Side-chain substitutions in a minibinder against a DUF3806 domain-containing protein

The binder covers a mostly helical surface near the C-terminus of its target, a DUF3806 domain-containing protein from Eubacteriales. The site includes the target's last helix, rich in nonpolar side chains, along with an acidic loop, a short strand and charged residues on neighbouring helices.

Target sequence: MGIFKKTLRMIFKKNNGSEKKHNNTLEEDIHLASDWVVKALNSSGYKADYSLESMKEIDRFFDEQSSETGLLSKNRGEILFGLASYIGDSAIKLYGGEWNTDDSDPQGEIHISVKLANGTVIWPVIRCMKRYEHGSEESIYAYLFVLNS

Starting binder, 72 residues: MSFDEAFDYYYKRAFKAYKIAKANEGNGKLARKSLRAMNKFALALRDAGEPLSPEQARLLKSLKSKTVKVFN

In silico complex, binder last:
């Protein structure tokens, strides 16, 4: 609990505590968020190793943390971006592909996408939002499972 | 139930859910039911741990590709 919350706060900049000039690209933010959320997940009992199997741990995280007392009741946007970054990085490691970002888009953090080597495009932030809204019917594991052709 | 019978059972249910979602494109609830059926299929295959026959692999690959089209 504590180390996971502390690690996530370090991923997302404080309003008045940032030592950087806010000049990171979205792609840089994705890699930072993916690295930190992996540490937070593993420190909190969710095995995150970029495998397809680890997507079951992400589903478990949603199941356990979506309650009014769970981690997703607070800092939801920050946590979903971190999870989405991890999911996208996992998809790239599994299937090949690359991130696509647009730093000029005011909604760019929501619209980050991955173009997989087979040409399929996914939007991991939107997928996490659907997972949160609709529950287990939007399983992350099942979603990545079907992307493997 | 044998592995081949389990494959056929879950394939049939996932394919039916896909067909319903495909016939009703834009209906998020039906798309979610299609993914839920694939989740059950994926878990059953993982739990069984058996290798797929060439035919089973072809059927699964085709159904995965179809299912992606109703979600993306």
């Amino acid at each position: 609990m504590g180390i996971f919350k502390k690690t996530l706060r370090m991923i997302f900049k404080k309003n008045n505590g940032s030592e950087k000039k806010h000049n990171n690209t979205l792609e840089e933010d994705i890699h930072l968020a993916s690295d930190w959320v992996v540490k937070a997940l593993n420190s909190s009992g969710y095995k995150a190793d970029y495998s397809l199997e680890s997507m079951k741990e992400i589903d478990r995280f949603f199941d356990e943390q979506s309650s009014e007392t769970g981690l997703l009741s607070k800092n939801r946007g920050e946590i979903l971006f971190g999870l989405a970054s991890y999911i996208g990085d996992s998809a790239i490691k599994l299937y090949g592909g690359e991130w696509n970002t647009d730093d000029s888009d005011p909604q760019g953090e929501i619209h980050i996408s991955v173009k997989l080597a087979n040409g399929t495009v996914i939007w991991p932030v939107i997928r996490c939002m659907k997972r949160y809204e609709h529950g287990s019917e939007e399983s992350i594991y099942a979603y990545l499972f079907v992307l493997n052709s | 139930m044998s592995f081949d019978e389990a494959f056929d059972y879950y394939y049939k249910r996932a394919f039916k859910a896909y067909k319903i979602a495909k016939a009703n494109e834009g209906n998020g609830k039906l798309a979610r039911k299609s993914l839920r059926a694939m989740n059950k299929f994926a878990l059953a295959l993982r739990d069984a741990g058996e290798p797929l026959s060439p035919e089973q692999a072809r059927l699964l690959k085709s159904l995965k590709s179809k299912t992606v089209k109703v979600f993306n």

Nothing was measured in a laboratory: every structure and outcome here is a computed prediction.

In the starting model, the binder's second helix ran from the target's His134, Glu137 and Glu138, past Ala142 and Phe145, to Glu53 and Lys56. Its third helix lay along target residues Phe145 to Ser149, and its last residues reached the target's Val121, Arg127 and Tyr143. Each variant was made from the best design so far, initially this starting binder.

1. In our computational screen, L35N with K64F was predicted to weaken binding greatly. Binder Leu35, in the second helix, had rested against target Glu138 and Ala142. Binder Lys64, in the third, had lain across target Phe145 and Val146 and hydrogen-bonded to the Asn148 backbone. The variant could not be placed reliably. Asparagine offers less nonpolar surface and a phenylalanine ring cannot donate that bond, so either substitution could be responsible.

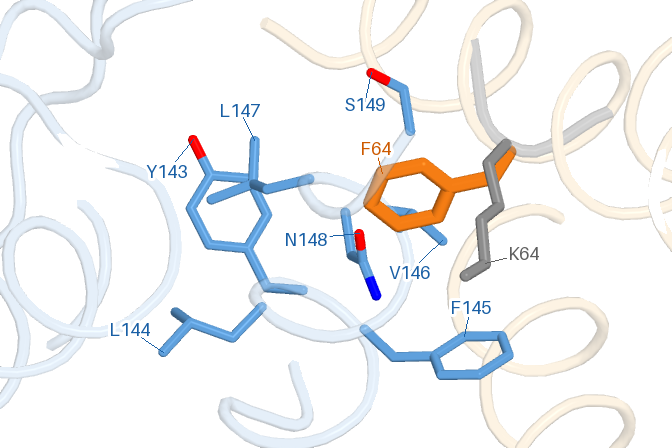
K64F laid onto the earlier pose near target Phe145, Val146 and Asn148, with the old side chain gray, the new one orange and target residues blue. The close-ups each come from a single predicted structure, whose polar contacts are dashed; the text follows the consensus of the predictions, so the two can differ.

2. N39L yielded a binder expected to grip the target far less firmly than the best design so far. Asn39, in the binder's second helix, had sat against target Ala142, and with leucine no dependable binding arrangement emerged. The space beside that alanine may suit a compact polar group better than a bulkier hydrocarbon.

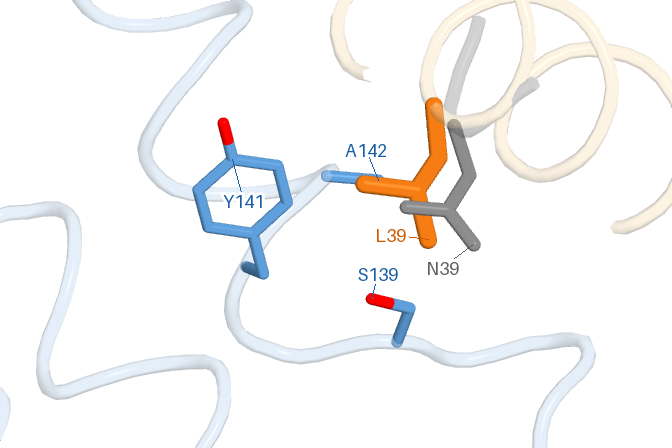
N39L overlaid on the earlier pose, beside target Ser139, Tyr141 and Ala142.

3. Against the best design so far, R36I was predicted to make a much poorer binder. Arg36, in the binder's second helix, had formed a salt bridge with target Glu137, and the variant's position on the target was uncertain. A wholly nonpolar side chain may be unwelcome beside the acidic loop, though the contacts do not establish the cause.

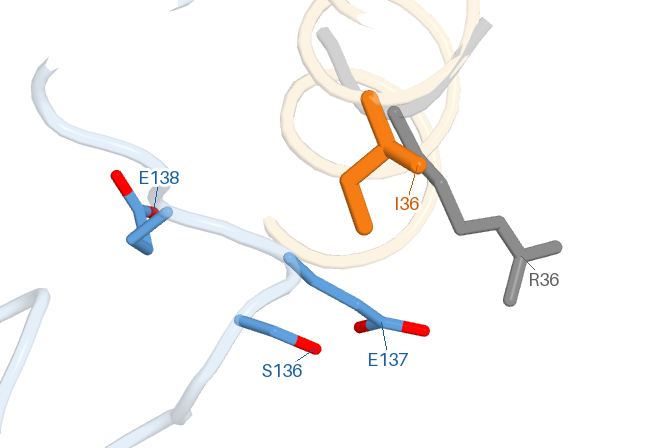
R36I on the earlier pose, with target Ser136, Glu137 and Glu138.

4. The screen predicted that K61D with K64F would sharply weaken binding. In the binder's third helix, Lys61 had touched target Ser149, while Lys64 had bonded to the target's Asn148 backbone. No trustworthy complex was obtained. Removing two positive charges near the end of the target chain may be costly, but neither substitution was tested alone.

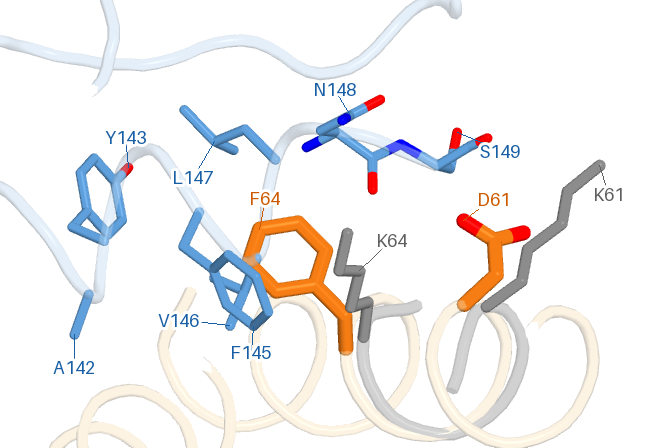
K61D and K64F superimposed on the earlier pose, near target Phe145, Val146, Asn148 and Ser149.

5. V68K gave a binder modelled as holding the target much less firmly than the best design so far. Val68, in the binder's third helix, had nestled against target Val146 and Leu147. The lysine variant found no convincing placement, plausibly because burying a charge against that nonpolar pair is unfavourable.

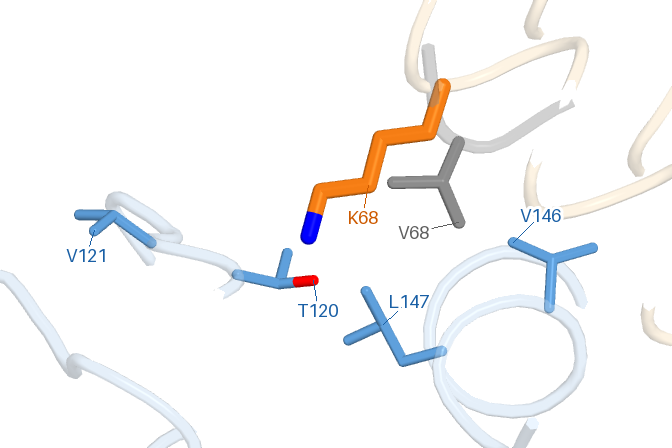
V68K laid onto the earlier pose, among target Thr120, Val121, Val146 and Leu147.

6. Relative to the best design so far, R32T was predicted to leave a far poorer binder. Arg32, in the binder's second helix, had hydrogen-bonded to target His134, paired with the charge of Glu137 and leaned on Glu138. Threonine is short and neutral, so it probably could not do the same, although its modelled complex was too uncertain to tell. The starting design remained the best so far.

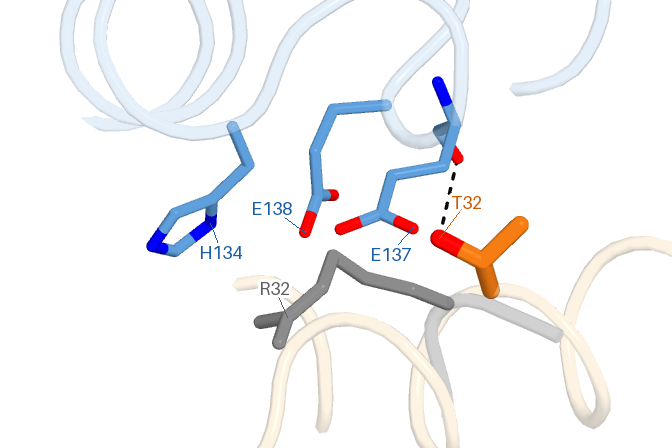
R32T beside target His134, Glu137 and Glu138.

7. In the screen, R36K with S65R was predicted to strengthen binding, and both were carried forward. Binder Lys36 only grazed target Glu137, giving up the salt bridge. In the binder's third helix, Ser65 had lacked a steady partner, whereas Arg65 reached target Ser149 and hydrogen-bonded to its backbone. The longer reach may have helped, but the gain cannot be assigned to either substitution alone.

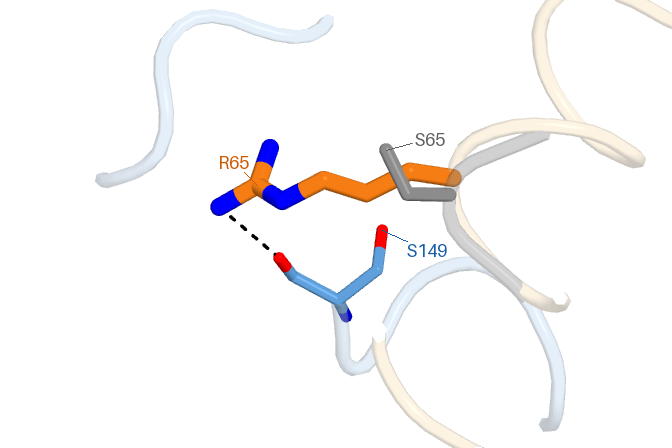
S65R next to target Ser149.

8. R46D yielded a binder predicted to grip more firmly than the best design so far, and it was kept. Arg46, in the binder's second helix, had made a salt bridge with target Glu53 while lying close to the positive Lys56. Aspartate reversed this, pairing with Lys56 and sitting near the negative Glu53. Each residue met one attraction and one repulsion, so the shorter acid may simply have struck the better balance.

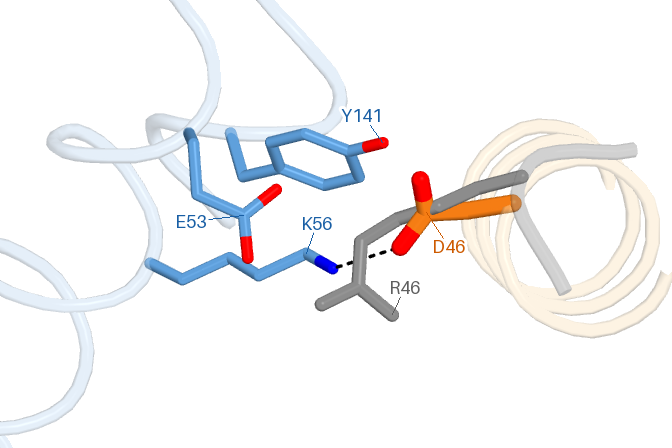
R46D with target Glu53, Lys56 and Tyr141.

9. Against the best design so far, K64Y was predicted to produce a much weaker binder. Binder Lys64 had covered target Phe145 and Val146 while hydrogen-bonding to the backbones of Phe145 and Asn148. With tyrosine, the binder had no well-defined position. A rigid ring probably cannot mimic a flexible chain tipped with an amine.

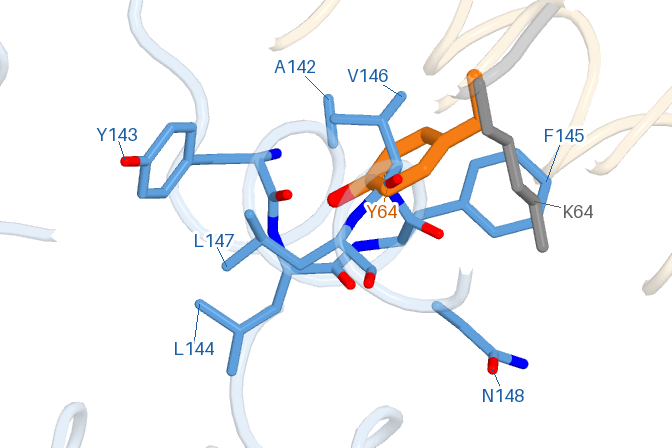
K64Y overlaid on the earlier pose, near target Phe145, Val146 and Asn148.

10. Our screen predicted a large loss of binding for D46I with L60A. Binder Asp46 had paired with target Lys56, and Leu60, in the binder's third helix, had pressed against target Phe145. No reliable complex emerged. Isoleucine removes the charge and alanine shrinks the nonpolar contact, and either or both could account for the loss.

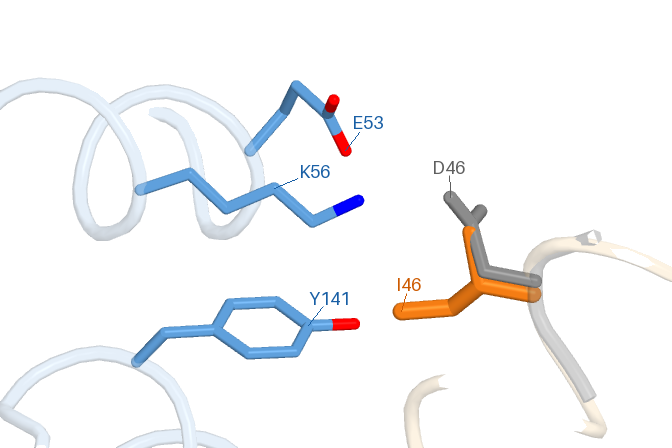
D46I on the earlier pose, with target Glu53, Lys56 and Tyr141.

11. F71H gave a binder expected to grip about as firmly as the best design so far, and it was not kept. Phe71, at the end of the binder's third helix, had only brushed target Arg127 and Glu138. Histidine hydrogen-bonded to both, touched target Tyr143 and also bonded to Arg127 through its backbone. Elsewhere, binder Arg32 regained its bond to target His134 and binder Leu43 met target Lys56, while binder Leu35 lost contact with target Val146. The cost of taking polar groups out of water may have offset the new bonds.

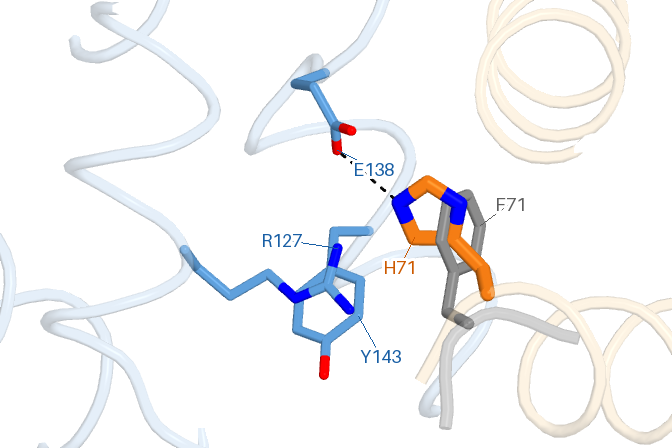
F71H among target Arg127, Glu138 and Tyr143.

12. Compared with the best design so far, V68E was predicted to make a far poorer binder. Where binder Val68 had fitted against target Val146 and Leu147, glutamate hardly reached them or Thr120. Binder Arg65 also lost its hold on target Ser149. Both charges had now fared badly at position 68, suggesting that this patch prefers a nonpolar partner.

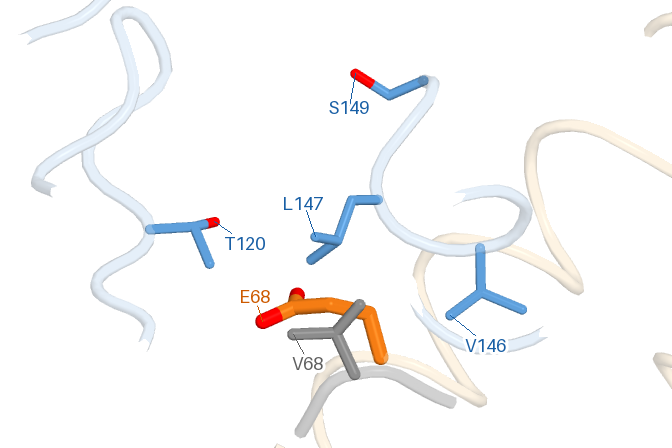
V68E near target Thr120, Val146, Leu147 and Ser149.

13. In the screen, L60K was predicted to weaken binding severely. Binder Leu60 had rested on the ring of target Phe145, and the lysine variant could not be positioned with confidence. A charged side chain is probably a poor replacement for leucine against that aromatic surface.

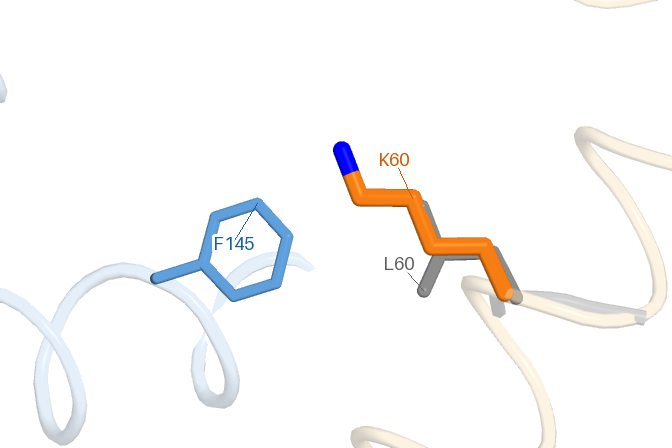
L60K superimposed on the earlier pose, beside target Phe145.

14. K36T with R65F yielded a binder predicted to hold on about as firmly as the best design so far, and neither was retained. Binder Thr36, like lysine, only skimmed target Glu137. Binder Phe65 lost the hydrogen bond to target Ser149 and scarcely met that residue. Unless the two effects cancelled, this bond contributed little.

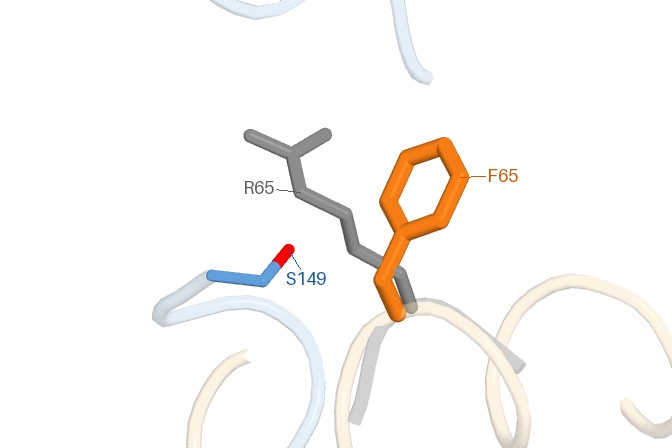
R65F beside target Ser149.

15. Against the best design so far, F71I was predicted to make a better binder, and it was carried forward. In place of phenylalanine's glancing contacts with target Arg127 and Glu138, binder Ile71 settled against target Tyr143 and hydrogen-bonded through its backbone to Arg127. Binder Arg32 regained its bond to target His134, and binder Leu35 parted from target Val146. Histidine had produced these changes too, so they do not explain the gain by themselves. A branched nonpolar side chain may suit the tyrosine ring better.

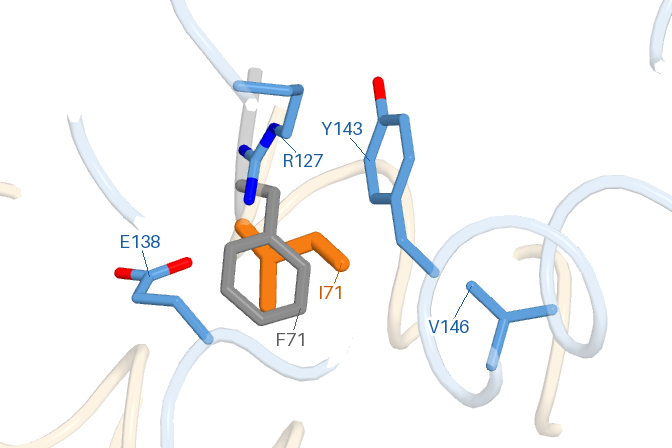
F71I with target Arg127, Glu138, Tyr143 and Val146.

16. In our computational screen, R65L was predicted to leave binding essentially unchanged, so arginine stayed. Binder Leu65 kept the contact with target Ser149 but lacked the hydrogen bond to its backbone, again suggesting that the bond was dispensable.

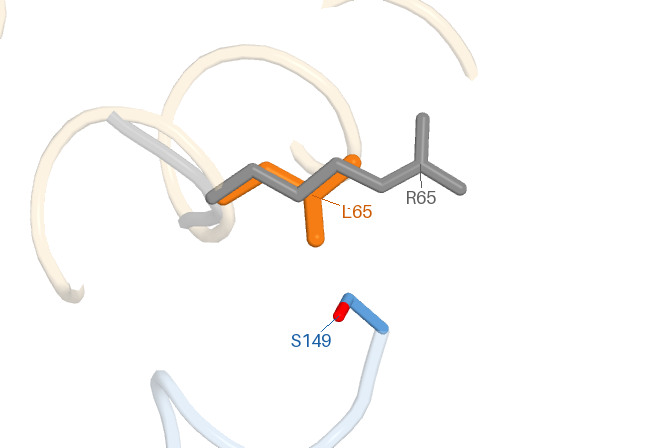
R65L next to target Ser149.

The best design overall carried R36K, R46D, S65R and F71I. Its interface was modelled with confidence, and it was predicted to bind far better than the starting design.

Final sequence: MSFDEAFDYYYKRAFKAYKIAKANEGNGKLARKSLKAMNKFALALDDAGEPLSPEQARLLKSLKRKTVKVIN

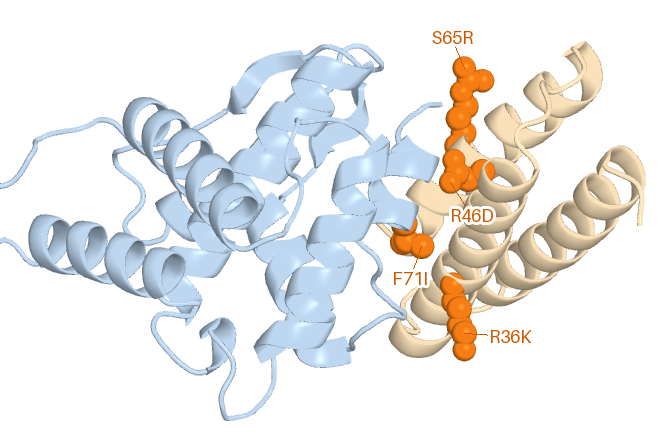
The whole final complex, with the target pale blue, the binder pale orange and the side chains that differ from the start as orange spheres.

For this target, the predictions favour nonpolar side chains along its last helix: binder Leu60 against Phe145, Val68 against Val146 and Leu147, and Ile71 against Tyr143. Around these, they favour binder Arg32 at target His134 and Glu137, a compact Asn39 at target Ala142, Asp46 at target Lys56, and a flexible Lys64 reaching the target backbone. Binder Leu35 seems worth keeping, though it was changed only in a pair. Binder position 65 accepted arginine, leucine or phenylalanine, and position 36 accepted lysine or threonine in paired substitutions. The predictions argue against either charge at binder position 68, lysine at 60, an aromatic ring at 64, threonine at 32, isoleucine at 36 and leucine at 39.